Design review of a minibinder against a helix-turn-helix transcriptional regulator

The target was a helix-turn-helix transcriptional regulator from Alphaproteobacteria.

Target sequence: MDKNVAIGLYGIPADALHLVMTRSTIRMHHDVNWRVEKSVDQHDLVVCLTGRGEYVLNGQRVSLSPGEGMLIPAGSHFRGWRATGGLYTGIAQHFRLDLFNEVDLLSQMELHITARFRRWEMMEPVVQYYRSIAPQTTTNLIQQHMFMFILLEFLDAAFVRWREQALINTAGSDALSLHIMLMAADISRDPMNEQVVEQSLERRPYNPDYLTRAFRDKIGHTPRRFRELKRMEYAMSLLATGHSVKQTAARTGYADPLYFSRQFRKLSGTSPSAYRLSRRHIVEGEANADHPDHTRGTYTSKITEEAR

Starting binder sequence: MLKLKDFDYRFEYKGEKYLVLIKDNSLKVYNGDTKDIIYSSEFDSKEATEETVKEQVVNFLSHDGVKPEDIELEKV

Predicted structure:
């Protein structure tokens, strides 16, 4: 049985989260006896690259070693010092992460205080680069996008559960926002399930009509339309990997190929067949670079739009 | 042993005294009374100006309302 992370961040719209960074990135460099005691108004993510830091965070002793991150929540009190006679380096970044511009998302989570990045071999170069390009003034667009990536990788490793009060206290707008996010995640995780919208509504402690309207207000689409958009994203993937338009329509649950084609064109700007043909040239062009076989298609003149 | 004249800047904030030393591509903030190093970052000393130093100092102060212009640096 596969284990899935239950935090719900994988399937929500990217614009549902707002990262706010009001301080420059701290390029930690503790080559002598460093010690601090303070209270913080903002969340602070510390990532260790070399050495070791020692902390007392809200009365709890914590060590931070290379490949680990530590979240210091807003409102915390801590002491910190360099543990051993090695250079203690890394990053520290003050931030706030808001869901729908309304809710401090991290305050709704139970997190391990520290966590090891699951893919540190990949993450270490990213954190090194993030540190190396950090301006000595306020943050910039690159810092913001790179930090969002680092932060989400930390949260994936550190997440324990949603706080019980965050899910049960339906009187506050924080709970509504969290349930809307979780509903988007439910739909994104299994958009092919014909009952995912009804099942997700049933799971939430709100009137279904009210929650549907609130979902539309926050997400920009009704739950059913959002599910349709997620099915179309899957359709694009099937076409790019060589499935026929007919197979794709059937596999994404569209009984009417004309309706499928209209919705697909509305999302992507091209017909499913034109999209498939365009992506076939890209796939064949890359493969044919290593296989000079004369069976190459005539599609190598198409513009490649590889990004990422 | 470090003397006051060895530091680059000093400032006060909320009744506490602080000293700033920029050396060896590092910026350090010392508590003016205990001389503990309370902040230490990699910092390009060729880019040291009153403004860039103030930007570093506010990272230590942790309040999101504090701006570099709220800090009165004095050269030592």
């Amino acid at each position: 049985m596969d284990k899935n992370v239950a935090i719900g961040l994988y399937g929500i719209p990217a614009d549902a989260l707002h990262l706010v960074m009001t301080r420059s990135t701290i390029r930690m460099h503790h080559d002598v006896n460093w010690r601090v005691e303070k209270s913080v108004d903002q969340h602070d993510l510390v990532v260790c690259l070399t050495g070791r830091g020692e902390y007392v965070l809200n009365g709890q002793r914590v060590s931070l070693s290379p490949g680990e991150g530590m979240l210091i929540p807003a409102g915390s009190h801590f002491r910190g010092w360099r543990a051993t006679g090695g250079l203690y380096t890394g990053i520290a970044q003050h931030f706030r992460l808001d869901l729908f511009n309304e809710v401090d998302l991290l305050s709704q989570m139970e997190l391990h205080i520290t966590a090891r990045f699951r893919r540190w071999e990949m993450m270490e170069p990213v954190v090194q680069y993030y540190r190396s390009i950090a301006p000595q003034t306020t943050t910039n667009l690159i810092q913001q996008h790179m930090f969002m990536f680092i932060l989400l990788e930390f949260l994936d490793a550190a997440f324990v559960r949603w706080r019980e009060q965050a899910l049960i206290n339906t009187a506050g707008s924080d709970a509504l926002s969290l349930h809307i996010m979780l509903m988007a995640a439910d739909i994104s995780r299994d958009p092919m399930n014909e009952q995912v919208v009804e099942q997700s509504l049933e799971r939430r402690p709100y009137n279904p009509d009210y929650l549907t309207r609130a979902f539309r207000d926050k997400i920009g689409h009704t739950p059913r339309r959002f599910r349709e958009l997620k099915r179309m994203e899957y359709a694009m993937s099937l076409l790019a990997t060589g499935h026929s338009v007919k197979q794709t329509a059937a596999r994404t649950g569209y009984a009417d190929p004309l309706y499928f084609s209209r919705q697909f064109r509305k999302l992507s700007g091209t017909s499913p067949s034109a999209y498939r043909l365009s992506r076939r040239h890209i796939v064949e062009g890359e493969a044919n670079a290593d296989h000079p076989d004369h069976t190459r298609g005539t599609y190598t003149s198409k513009i490649t739009e590889e990004a990422r | 042993m470090l003397k006051l004249k060895d530091f680059d800047y000093r400032f006060e904030y909320k009744g506490e005294k602080y000293l700033v030393l920029i050396k060896d591509n590092s910026l350090k903030v010392y508590n003016g009374d205990t001389k503990d190093i309370i902040y230490s970052s990699e910092f390009d000393s060729k880019e040291a100006t009153e403004e860039t130093v103030k930007e570093q100092v506010v990272n230590f102060l942790s309040h999101d309302g504090v701006k570099p212009e709220d800090i009165e640096l004095e050269k030592v």

Every structure and binding outcome here was predicted by computation, and none was measured.

The first candidate carried the binder mutation D64->P, which was predicted to impair binding. In its loop, D64 had packed against target Q42 while lying near the like-charged target D41. Proline removed that repulsion but only grazed target R23 and Q42. Lost packing or a stiffer loop may have outweighed the electrostatic relief, and the starting design remained the template, the best design so far.

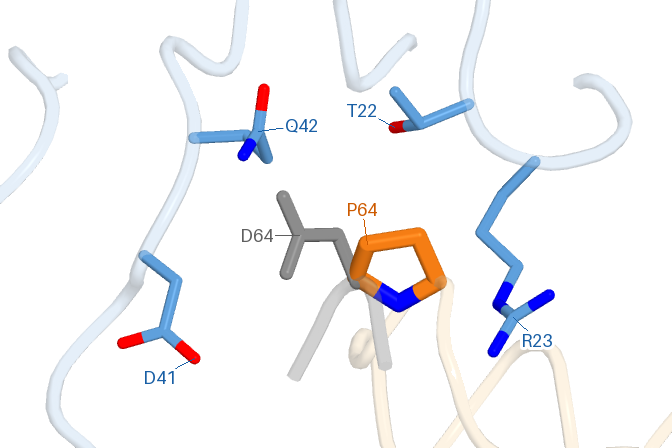
Binder mutation D64->P near target R23, D41 and Q42, with the old side chain in gray, the new one in orange and target residues in blue. Each close-up shows one of several predicted models, with close polar atoms joined by dashes; only those that persist from model to model count as bonds in the text.

With V66->K, in the same loop, the modelled interaction got much weaker. The backbone of V66 had hydrogen-bonded to target R23, whereas the mutant could not be placed reliably on the target. A positive charge brought close to that arginine was a plausible cause.

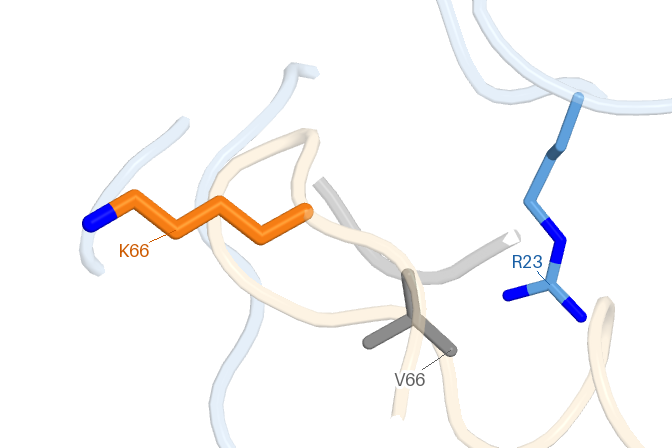
Binder mutation V66->K beside target R23.

N59->L, in the binder's helix, was expected to hurt badly. Asparagine had hydrogen-bonded to target S24 and rested against target I26. Leucine, similar in size but without a polar group, leaned on target R23 instead, and binder Q56 lost its bond to the backbone of target Q136. The amide probably helped hold the helix in position.

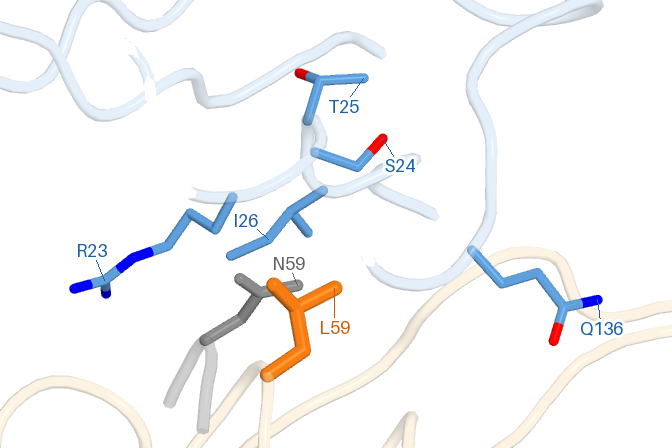
Binder mutation N59->L with target R23, S24, I26 and Q136.

The next candidate, E42->K/V58->I, was predicted to impair binding severely. On the binder's fourth strand, E42 had paired backbones with target R27 and formed salt bridges to target R27 and R131, while the backbone of V58, in the helix, had bonded to target R23. No dependable complex emerged. Reversing a charge beside arginines was the likelier culprit, although neither mutation was tested alone.

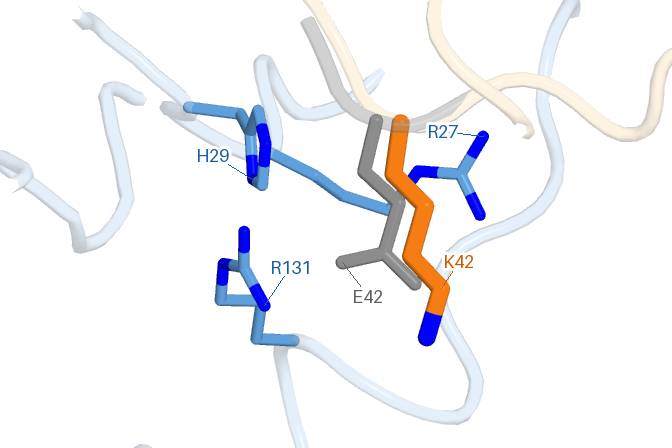
Binder mutation E42->K with target R27, H29 and R131.

E42->T/D44->E made the modelled interaction far weaker, and the binder's placement was again uncertain. Threonine, short and neutral, could not have replaced the salt bridges of E42. Loop residue D44 had bonded to target Q136 through its backbone, which glutamate could in principle also do, but its share of the damage remained unknown.

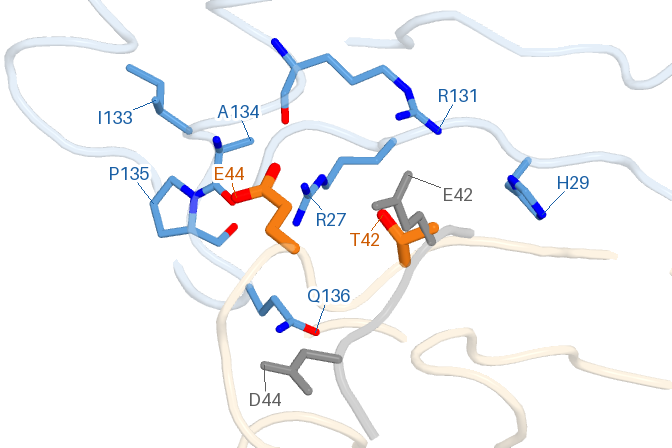
Binder mutations E42->T/D44->E, overlaid on the earlier design's pose, with target R27, R131 and Q136.

F43->T, in the loop after the fourth strand, was expected to hurt greatly. The phenylalanine ring had lain against target Q136, which threonine scarcely reached, and the hydrogen bond from binder Q56 to that residue's backbone disappeared. The large ring seemed to support this whole corner of the interface.

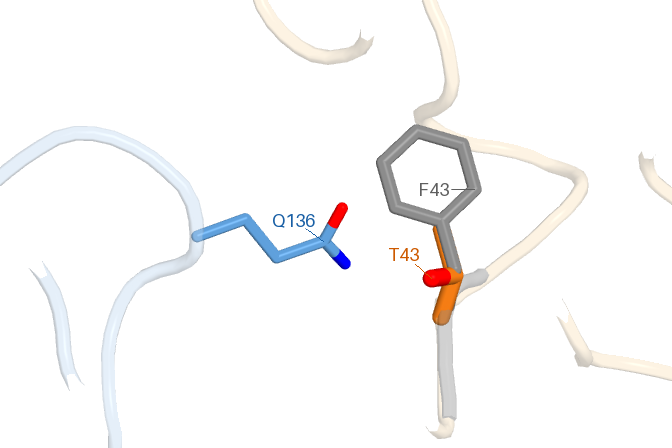
Binder mutation F43->T beside target Q136.

For E42->Y/F43->W, the prediction was sharply impaired binding. The pair removed the acid facing target R27 and R131 and enlarged the ring facing target Q136. With no trustworthy bound structure, the lost charge could not be separated from possible crowding by the aromatics.

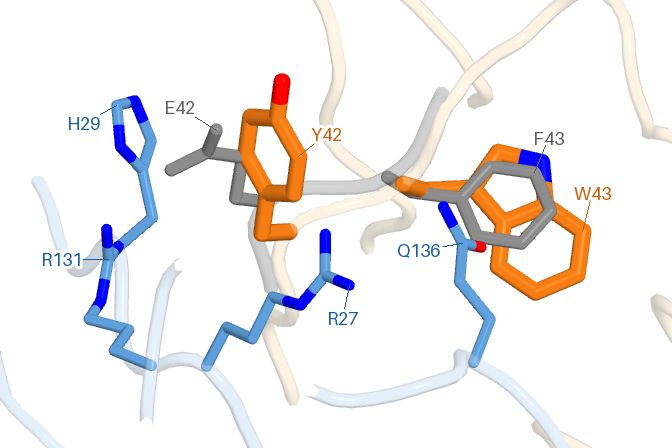
Binder mutations E42->Y/F43->W with target R27, R131 and Q136.

With I37->V/S62->D, the modelled interaction got stronger. On the fourth strand, I37 had packed against target V32 and W34 and paired backbones with target R35. Valine kept that pairing, added another with target N33, and packed against target N33 and W34. In the loop after the helix, S62 had bonded to and leaned on target K38, whereas aspartate made those contacts with target H94. Binder S40 also gained a bond to target H30, though binder I38 and V58 lost their backbone bonds to the target. Better strand pairing, the new histidine partner or both could have explained the gain. This candidate became the template.

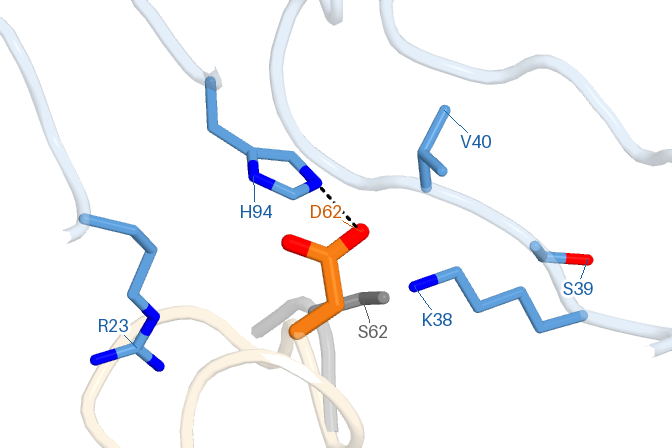
Binder mutation S62->D with target K38, V40 and H94.

D36->Y/D64->P was expected to hurt. Tyrosine on the fourth strand lay against target R35, as aspartate had. In this template the backbone of D64 hydrogen-bonded to target D41, and proline offered only packing there. Proline lacks a backbone NH and restricts loop shape, which might account for the missing bond, but either mutation could have contributed to the outcome.

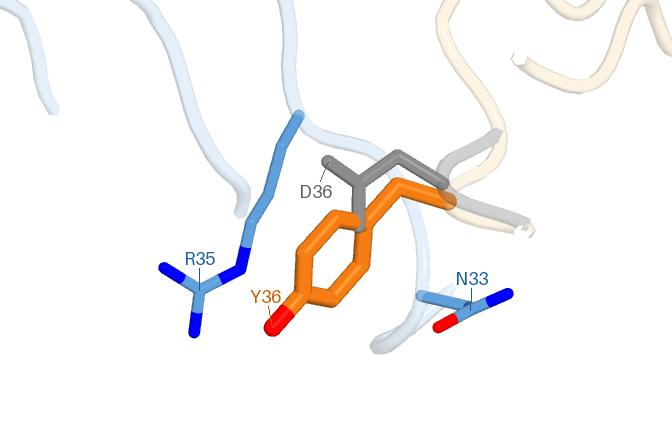
Binder mutation D36->Y with target N33 and R35.

The helix mutation E55->I was predicted to impair binding. Both side chains rested on target T137, so the local contact did not explain the result. Elsewhere, binder V66 lost its backbone bond to target R23, while binder D44 gained one to target Q136 and binder D64 gained packing on target D41. The binder may have settled a little differently, at a net cost.

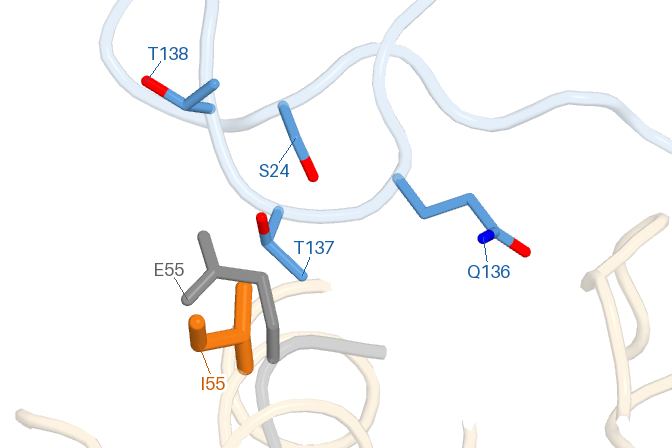
Binder mutation E55->I with target S24, Q136 and T137.

V37->I/E42->K left the modelled interaction much weaker, with no reliable bound arrangement. V37 had paired with target N33 and R35, and E42 had paired with target R27 and formed a salt bridge to target R131. Because isoleucine at position 37 had been compatible with the starting complex, suspicion fell mainly on the lysine.

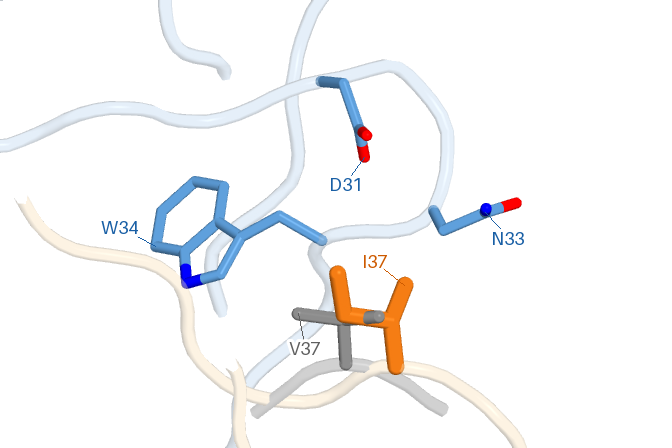
Binder mutation V37->I, overlaid on the earlier design's pose, with target D31, N33 and W34.

On its own, D36->Y was expected to hurt. Packing against target R35 persisted, so the contacts gave no clear reason. Aspartate may have offered a general attraction to the arginine, even without a salt bridge, that a neutral ring could not supply.

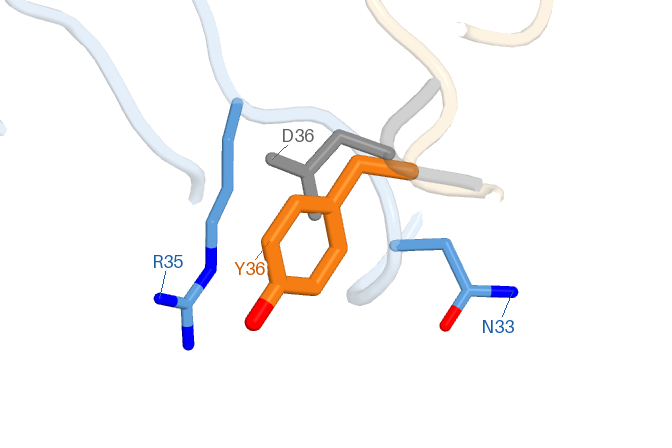
Binder mutation D36->Y beside target N33 and R35.

I38->N, on the fourth strand, was predicted to improve binding. Isoleucine had only brushed target W34, R35 and V36, whereas asparagine hydrogen-bonded to the backbone of target R35. Binder D44 also regained its backbone bond to target Q136. An underused hydrophobic side chain had apparently given way to one that could satisfy a polar group on the target's strand. The mutation joined V37 and D62 in the template.

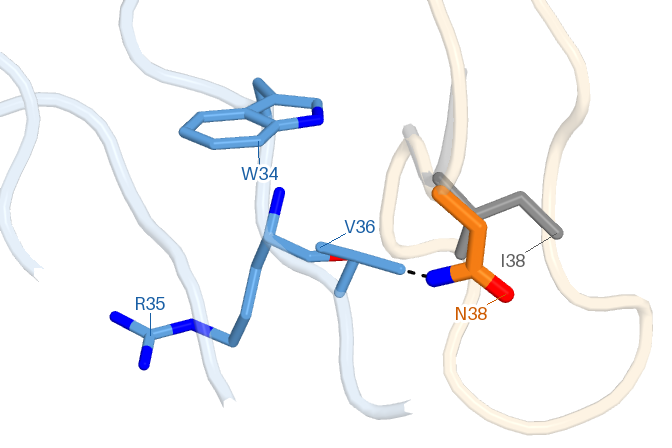
Binder mutation I38->N with target W34, R35 and V36.

The loop mutation H63->S left the modelled interaction essentially unchanged. The backbone of H63 had bonded to target R23, while serine made only glancing contact with target R23 and D41. Neither the ring nor that bond seemed essential, and the template kept its histidine.

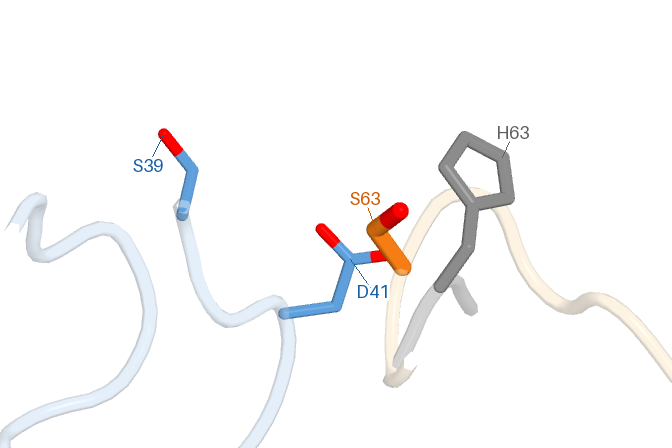
Binder mutation H63->S with target S39 and D41.

With S40->Q, the modelled interaction got weaker. On the fourth strand, serine had paired backbones with target H29, and its hydroxyl had bonded to target H30 and the H29 backbone. Glutamine reached the backbones of target H29 and D31, but lost the strand pairing and the side-chain bond to target H30. Its extra length probably kept the strands from sitting as closely.

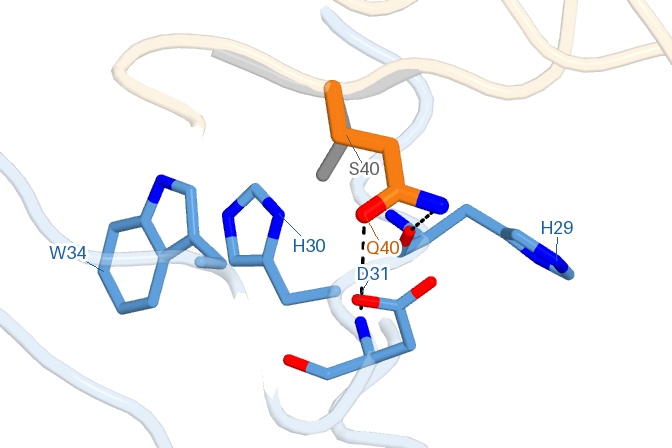
Binder mutation S40->Q with target H29, H30 and D31.

N38->F was predicted to impair binding heavily. The asparagine's bond to the backbone of target R35 vanished, replaced by a bond from the binder's backbone to target W34, and binder D44 lost its bond to target Q136. Together with the isoleucine comparison, this suggested that the site suited a compact polar group over a hydrophobic one, especially a bulky ring. The mutation was not kept.

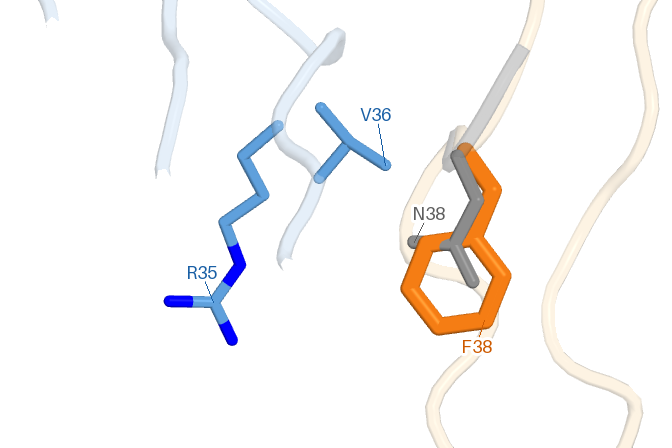
Binder mutation N38->F with target R35 and V36.

The best design overall carried I37->V/I38->N/S62->D. Its interface was modelled with confidence, and it was predicted to bind far better than the starting design.

Final binder sequence: MLKLKDFDYRFEYKGEKYLVLIKDNSLKVYNGDTKDVNYSSEFDSKEATEETVKEQVVNFLDHDGVKPEDIELEKV

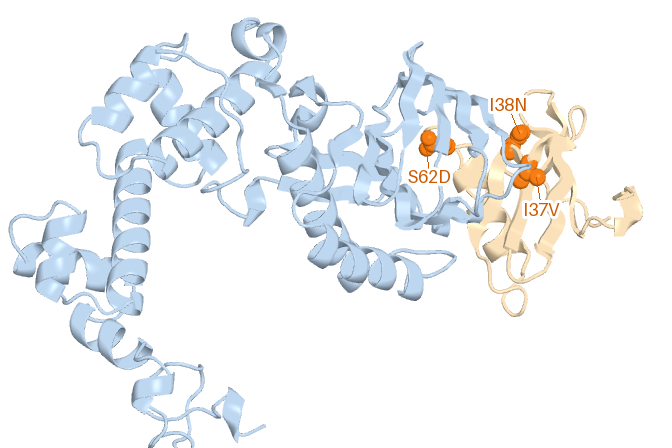
The whole final complex, with the target in pale blue, the binder in pale orange and the side chains from I37->V/I38->N/S62->D as orange spheres.

The predictions favored a binder whose fourth strand paired closely with the backbone of target R27, H29, N33 and R35. Compact polar side chains suited this strand, with asparagine at binder position 38 and serine at 40. Aspartate was preferred to tyrosine at binder position 36, beside target R35. Glutamate at binder position 42, facing target R27 and R131, also looked important: every candidate that replaced it fared far worse, although each carried a second mutation.

Beyond the strand, the predictions favored the ring of binder F43 against target Q136, the amide of binder N59 against target S24, and glutamate over isoleucine at binder position 55. Binder V37 and D62 were favored as a pair, extending the strand pairing and reaching target H94, while binder position 63 tolerated serine. The binder changes they argued against were proline at 64, lysine at 66 and probably at 42, a long side chain at 40, a small one at 43, and hydrophobic replacements for the hydrogen-bonding amides at 38 and 59.